# Reading the interface between a nanobody and a GYD domain protein

Our target is a GYD domain-containing protein from Syntrophorhabdus aromaticivorans, possibly just one domain of it.

Target sequence: MPIYIMISTLTDEGRKTLKKHPDRIEEVNREIENMGAKVLAQYAVLGQYDFINILDAPNNEAIAKISIELGSRGTIQIVTLPAIPVDEFIEKWGT

The site spans helices, strands and a loop. Greasy I3, L40 and I54 lie on the strands along with K38, while the helices present charged residues such as E26, R30, E33, D87 and E88.

Our binder is a 120-residue nanobody, numbered sequentially along its chain, as is the target.

Starting nanobody: DVQLVESGGGLVQAGGSLGLSCAASGTTSTAVYMGWYRQAPGKQREMVATSLEGGMLTYADSAKGRFTISRDNAKNTVYLQMNSLKPEDTAVYYCNYIYLTKSLRFRDYWGQGTQVTVSS

Here is the predicted structure of the unmutated complex.
């Protein structure tokens, strides 16, 4: 089952919200968990993106629901990458 | 290999407190994710609280304000302090650890569970 790499960028409204309410990160994590995914790792990053989240999720449909729910608020833009561990990728390619 | 053992469950009156612990053996690594889950009879297992290695904590709405997750990495142990217990907190409580292996895979481990019964 693939891991998902959720990459997000704050909008101007998202920056204002986070500055006022930094505990919104926990609230978002709880919402993700309630939608059936686990937040396994979480980084605030520097550069063209603002956050990277590593998710364990059951399928693409669950990720799509999470992306629509979170992105529809106008505070973040999300790009999500399904990911395969490299040794698993190599193993499957050798069949 | 990695084994998880929960302890601290039991019978308690409503309004009371219990402390749960879950110790991991068979590894010297620190888990990237430690979580407490519970399952009441006839219900699906649900998240109660989680702790990321980086320090981020997450609580279910039903636990927020009453339960506290903490960890002791030196003892490879996660704790759940449960205060203001209610009959609806009655469940089998499970710990869940997730490790990142040297091959960059996530390995998921579960304990066998500890019963918590809250009497009215």
């Amino acid at each position: 089952m693939p891991i998902y790499i959720m990459i997000s960028t704050l909008t101007d409204e998202g920056r204002k919200t986070l500055k006022k309410h930094p505990d919104r990160i926990e609230e978002v994590n709880r919402e993700i968990e309630n939608m059936g995914a686990k937040v396994l790792a979480q980084y605030a990053v520097l550069g063209q993106y603002d956050f990277i989240n590593i998710l364990d999720a059951p399928n693409n449909e669950a990720i799509a629901k999470i992306s629509i729910e979170l992105g529809s608020r106008g505070t973040i833009q999300i790009v999500t990458l399904p990911a395969i561990p490299v040794d698993e990728f190599i193993e499957k390619w050798g069949t | 290999d990695v084994q998880l053992v929960e302890s601290g469950g039991g019978l308690v009156q409503a309004g009371g407190s219990l402390g749960l612990s879950c110790a991991a053996s068979g590894t010297t690594s620190t888990a990237v994710y430690m979580g407490w889950y519970r399952q009441a009879p006839g219900k699906q297992r649900e998240m109660v609280a989680t702790s990321l290695e980086g320090g981020m904590l997450t609580y279910a709405d039903s636990a927020k304000g009453r339960f506290t997750i903490s960890r002791d990495n030196a003892k490879n142990t996660v704790y759940l302090q449960m205060n203001s217990l209610k009959p609806e907190d009655t469940a089998v409580y499970y710990c869940n650890y997730i490790y990142l292996t040297k091959s960059l895979r996530f390995r998921d481990y579960w304990g066998q569970g500890t019963q918590v019964t809250v009497s009215s």

Every structure and binding effect here is inferred by computation, and none is observed. Each round swaps residues in the nanobody and compares the result with the baseline, the best design so far.

## Round 1: V to A at position 32

We begin in CDR1, with V to A at position 32, where the valine only grazes the target's L40. The prediction puts the variant level with the baseline, which we keep. Alanine grazes L40 too, so the extra methyl groups seem to contribute little.

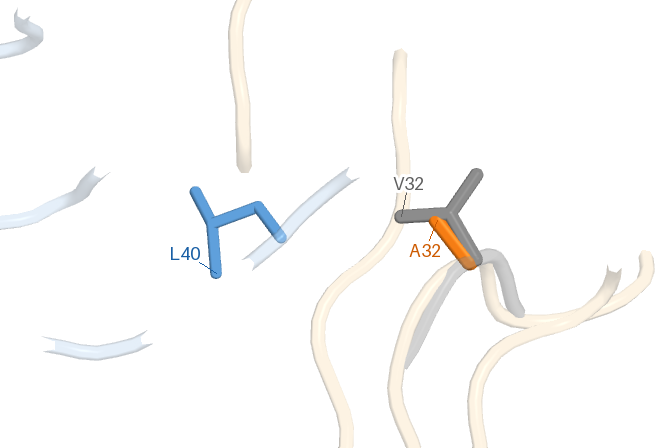
V to A at position 32 beside the target's L40, with the old side chain gray, the new one orange and target residues blue. These views use one predicted model apiece and draw its polar contacts as dashes; a bond that most other predictions lack is treated as absent in the text.

## Round 2: L to I at position 57

In CDR2 we try L to I at position 57, whose leucine brushes the target's E26. The result is a predicted tie, and the baseline stays. Isoleucine makes the same faint contact. Elsewhere, the binder's R105 loses its salt bridge to the target's E88 at no evident cost.

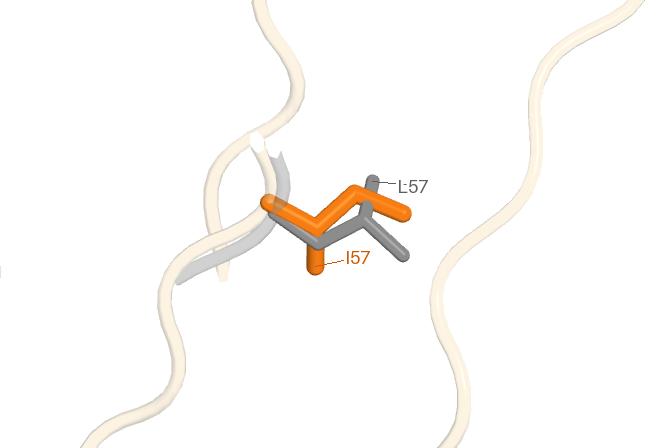
L to I at position 57, with no target residue near enough to draw.

## Round 3: V to Q at position 32, M to N at 56, L to N at 57, N to E at 96

Before these swaps, V32 and L57 lie at the fringe of the interface, M56 rests against the target's I25 and E26, and N96 hydrogen-bonds to its K38. The variant comes out behind in the prediction, with no reliable placement on the target. Losing methionine's greasy contact may matter, but we cannot separate the swaps.

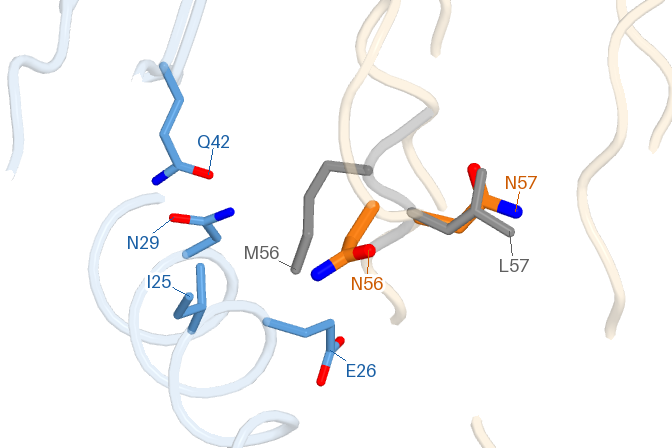
M to N at position 56 and L to N at 57, with the target's I25, E26, N29 and Q42.

## Round 4: L to F at position 52

Now take L to F at position 52, where CDR2's leucine sits against the target's V39 and L40. In the prediction, this one falls behind, and its binding mode is uncertain. Phenylalanine is also hydrophobic, so the likely difficulty is fitting a large, rigid ring.

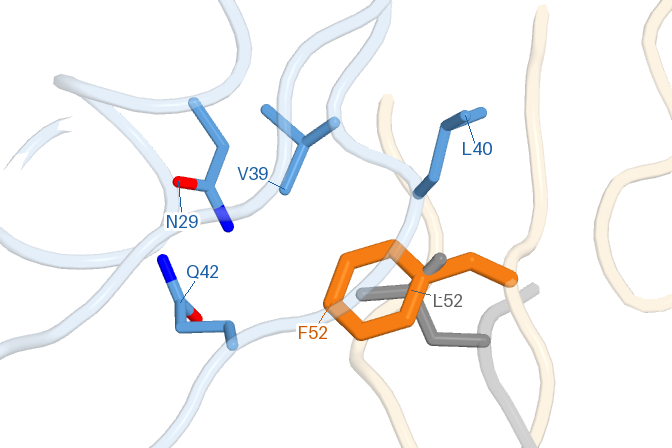
L to F at position 52, with the target's N29, V39, L40 and Q42.

## Round 5: L to F at position 52, T to D at 58

The same swap of L52, away from its contacts with V39 and L40, is paired with T to D at position 58, where threonine leans on the target's N29 and R30. The pair comes out behind in the prediction, again without a trustworthy pose. Phenylalanine does that alone, so we learn little about aspartate.

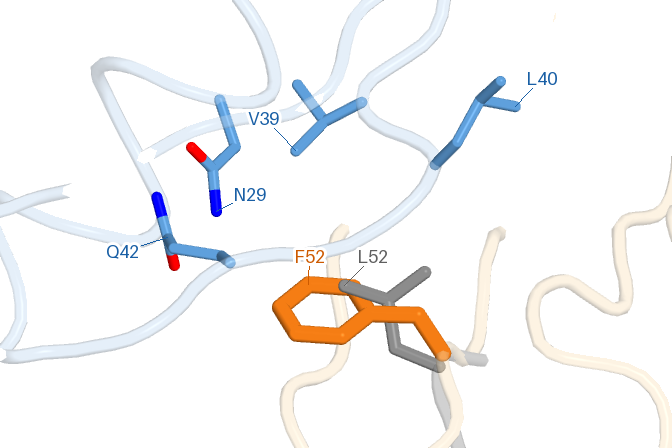
L to F at position 52, shown among the target's N29, V39, L40 and Q42.

## Round 6: I to V at position 98

In CDR3 comes I to V at position 98. The isoleucine makes only glancing contact with the target's K38 and L40. Valine comes out ahead in the prediction and joins the baseline. Although smaller, it settles against L40, perhaps because shedding a carbon lets the surfaces close up.

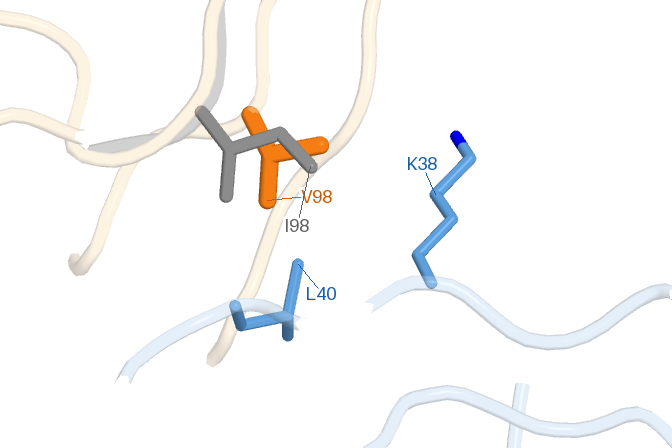
I to V at position 98, beside the target's K38 and L40.

## Round 7: L to I at position 52

Next is L to I at position 52, where the baseline's leucine presses on the target's L40. The prediction places the variant behind. Isoleucine meets V39 instead of L40. With both a ring and an isomer faring worse, this spot seems to suit leucine's particular shape.

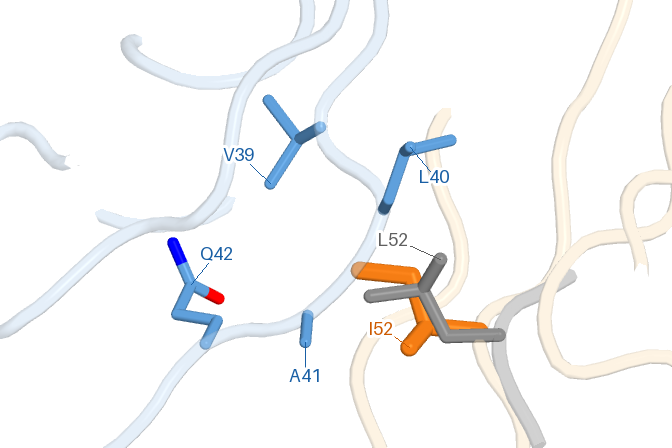
L to I at position 52, with the target's V39, L40, A41 and Q42.

## Round 8: Y to F at position 33, L to V at 57, Y to G at 59, D to N at 108

The binder's Y33 hydrogen-bonds to the target's E33 and lies across K38, V39 and L40. Its D108 forms a salt bridge with K38, while L57 and Y59 skim the helix around E26. This set comes out far behind in the prediction, with no dependable pose. Removing both the hydroxyl of Y33 and the charge of D108 is a plausible cause, though neither is isolated.

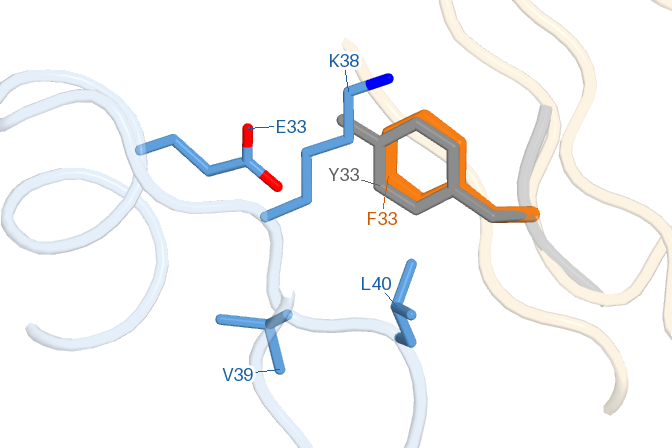
Y to F at position 33, overlaid on the earlier pose, with the target's E33, K38, V39 and L40.

## Round 9: L to Q at position 100, S to G at 103

Both swaps are in CDR3, where L100 has no lasting target contact and S103 hydrogen-bonds to the target's D87. Together they come out ahead in the prediction, and both enter the baseline. Neither new residue touches the target steadily, so the contacts leave the gain unexplained.

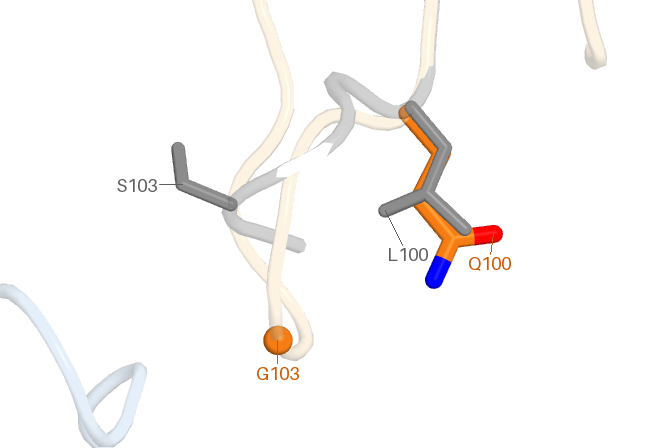
L to Q at position 100 and S to G at 103, with the old binder overlaid on the new pose and no target residue close enough to draw.

## Round 10: T to N at position 30, M to L at 56, L to I at 57, Q to E at 100

The binder's T30 and Q100 make no steady contact, L57 brushes the target's E26, and M56 lies against I25 and E26. Here the prediction has the variant trailing. Leucine at 56 meets the target's Q42 instead, and the binder's T58 comes off E26, although CDR3 gains contacts. A looser hold on that helix may be responsible.

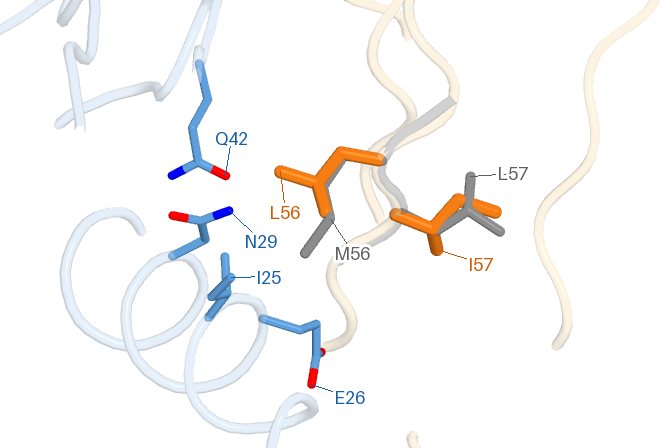
M to L at position 56 and L to I at 57, with the target's I25, E26, N29 and Q42.

## Round 11: T to Y at position 58, D to W at 108

The binder's T58 nestles against the target's E26, N29 and R30, and D108 pairs with K38. With aromatics at both positions, the design lands far behind in the prediction and has no convincing placement. Crowding at the helix, the lost charge pair, or both could account for it.

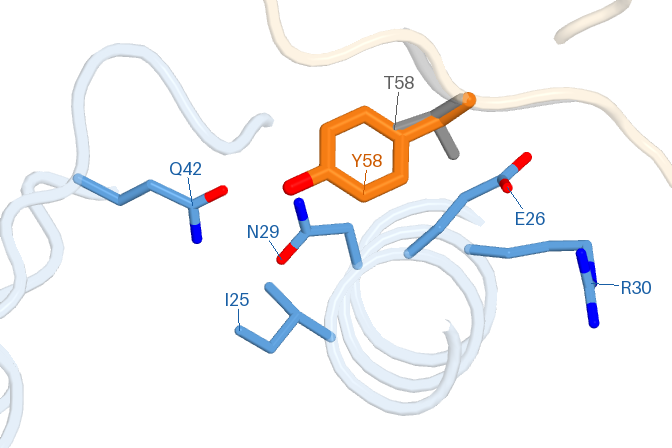
T to Y at position 58, overlaid on the earlier pose, with the target's I25, E26, N29, R30 and Q42.

## Round 12: Y to R at position 59

Consider Y to R at position 59, which has a backbone hydrogen bond to the target's E26. The predicted outcome is about even, so the baseline stands. Arginine keeps that bond and adds a salt bridge to E26. Such a pair may barely repay the cost of pulling its charges away from water.

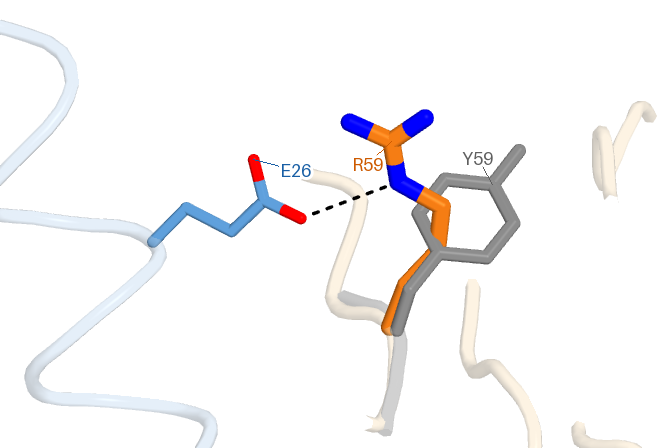
Y to R at position 59, beside the target's E26.

## Round 13: G to S at position 54, L to I at 57, Y to R at 59, G to P at 103

The binder's G54 and G103 have no steady contacts, L57 grazes the target's E26, and Y59 bonds to it through the backbone. The combination comes out ahead in the prediction, and all of it carries forward.

R59 bridges to E26, and P103 brushes the target's P85. The binder's K102 now pairs with D87, L104 reaches I54, and R105 trades the target's E91 for E88. Replacing glycines may steady the loops, particularly as the swaps at 57 and 59 were neutral alone, but no single swap can claim the gain.

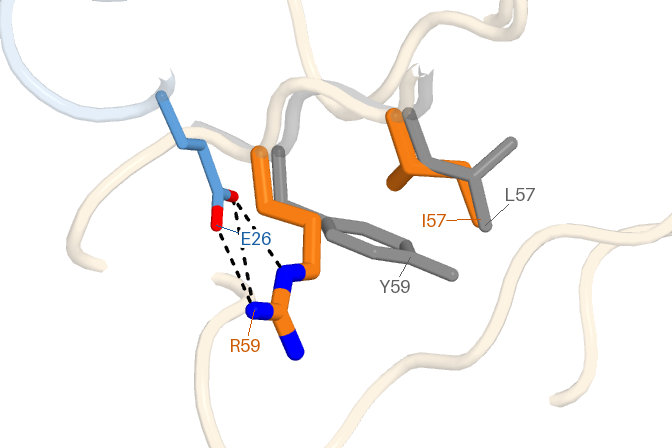
Y to R at position 59 and L to I at 57, with the target's E26.

## Round 14: I to T at position 57, D to W at 108

Going in, I57 only skims the target's E26, and D108 holds its salt bridge to K38. The prediction leaves this variant far behind. Tryptophan lies against the target's I3, K38 and D56 and hydrogen-bonds to D56, yet the charge pair is gone, as is the bridge from the binder's R59 to E26. The added contacts apparently cannot make up for those losses.

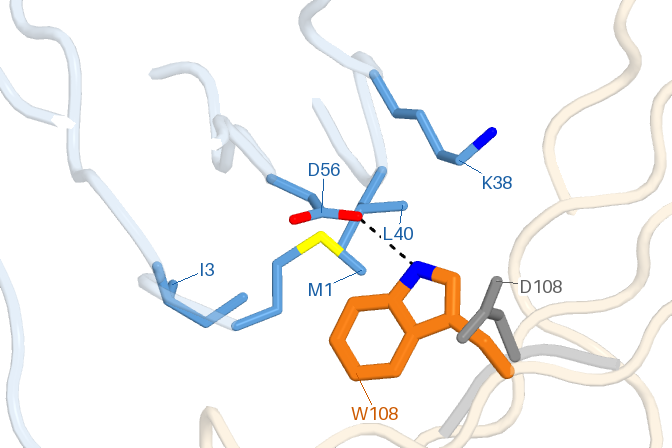
D to W at position 108, with the target's M1, I3, K38, L40 and D56.

## Round 15: V to I at position 32, T to A at 50, L to G at 104, R to L at 105

The binder's V32 and T50 lightly touch the target's L40 and E33, respectively. L104 rests on I54, and R105 bridges to D87 and E88. The variant comes out far behind in the prediction. Glycine merely grazes the target's P85, and leucine at 105 meets P85 and E88 with no charge to offer. Those CDR3 losses are the likelier cause, since the other contacts are unchanged.

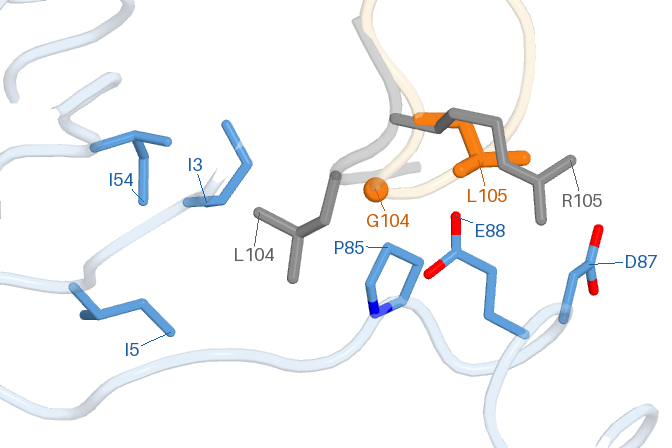
L to G at position 104 and R to L at 105, with the target's I3, I5, I54, P85, D87 and E88.

## Round 16: Y to L at position 33, R to L at 59, V to P at 98, P to I at 103

In the baseline, Y33 bonds to the target's E33 and covers the strand around L40, R59 pairs with E26, V98 sits on L40, and P103 brushes P85. Far behind is where the prediction puts this set, with its pose unresolved. Polar links disappear and proline may distort CDR3, so several causes are possible.

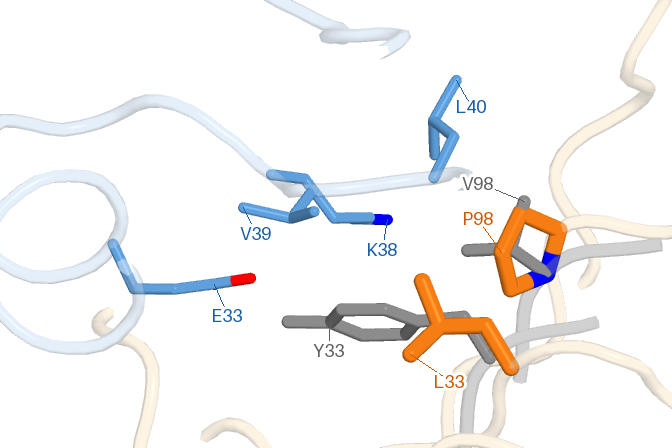
Y to L at position 33 and V to P at 98, with the target's E33, K38, V39 and L40.

## Round 17: E to K at position 53

Here is a charge reversal, E to K at position 53, a CDR2 residue with no steady target contact. Lysine comes out ahead in the prediction and becomes part of the baseline. It makes no steady contact either, but the binder's L52 gains the target's A41, K102 settles against P85 and E88, and L104 leaves I54. Longer-range attraction to this acid-rich site is a possible explanation.

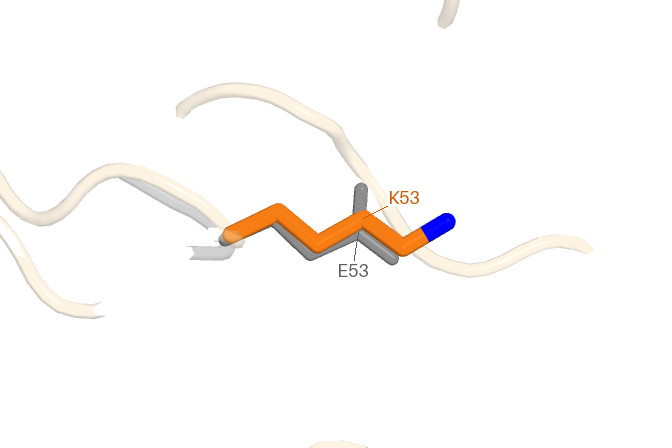
E to K at position 53, with no target residue within drawing range.

## Round 18: Y to H at position 33, K to Y at 102, L to V at 104, D to Y at 108

The binder's Y33 bonds to the target's E33, K102 bridges to D87 and E88, L104 lies on I3, I5 and P85, and D108 pairs with K38. These swaps come out far behind in the prediction. Histidine preserves the E33 bond, but Y102 and V104 make only faint contact. Y108 turns to the target's D56, and the binder's N96 also lets go of K38. The lost charge pairs and thinner packing probably share the cost.

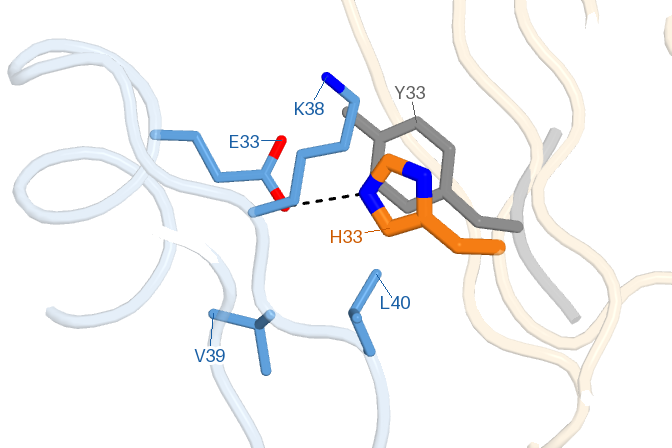
Y to H at position 33, with the target's E33, K38, V39 and L40.

## The design we end with

The best design is the one from round 17. It carries K53, S54, I57, R59, V98, Q100 and P103, has a confidently modelled interface, and comes out far ahead of the start in the prediction.

Final nanobody: DVQLVESGGGLVQAGGSLGLSCAASGTTSTAVYMGWYRQAPGKQREMVATSLKSGMITRADSAKGRFTISRDNAKNTVYLQMNSLKPEDTAVYYCNYVYQTKPLRFRDYWGQGTQVTVSS

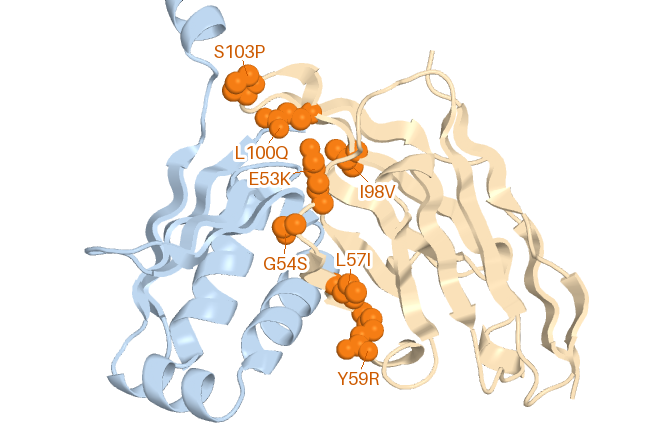
The final complex, with the target pale blue, the binder pale orange and side chains that differ from the start as orange spheres.

## What this target wants

The predictions favor closely fitted hydrophobic side chains around the target's L40: leucine at binder position 52 and valine at 98, the preferences best supported by single swaps. Y33 and F106 complete that cover, while L104 meets the target's I3, I5 and P85.

Around this core, they favor complementary polar groups. The binder's Y33 bonds to E33, N96 and D108 hold K38, and positive K102 and R105 face the target's D87 and E88. Along the helix, M56 and the compact T58 supply packing, with R59 pairing to E26 and D61 to R30. Most of these are changed only in combination, if at all, so their individual worth is less certain. Away from direct contact, lysine is preferred to glutamate at 53.

The predictions argue against phenylalanine or isoleucine at 52, and against stripping charge and bulk from the CDR3 contacts. Every variant that replaces Y33 or D108 falls far behind, always alongside other swaps, so keeping both is the cautious choice.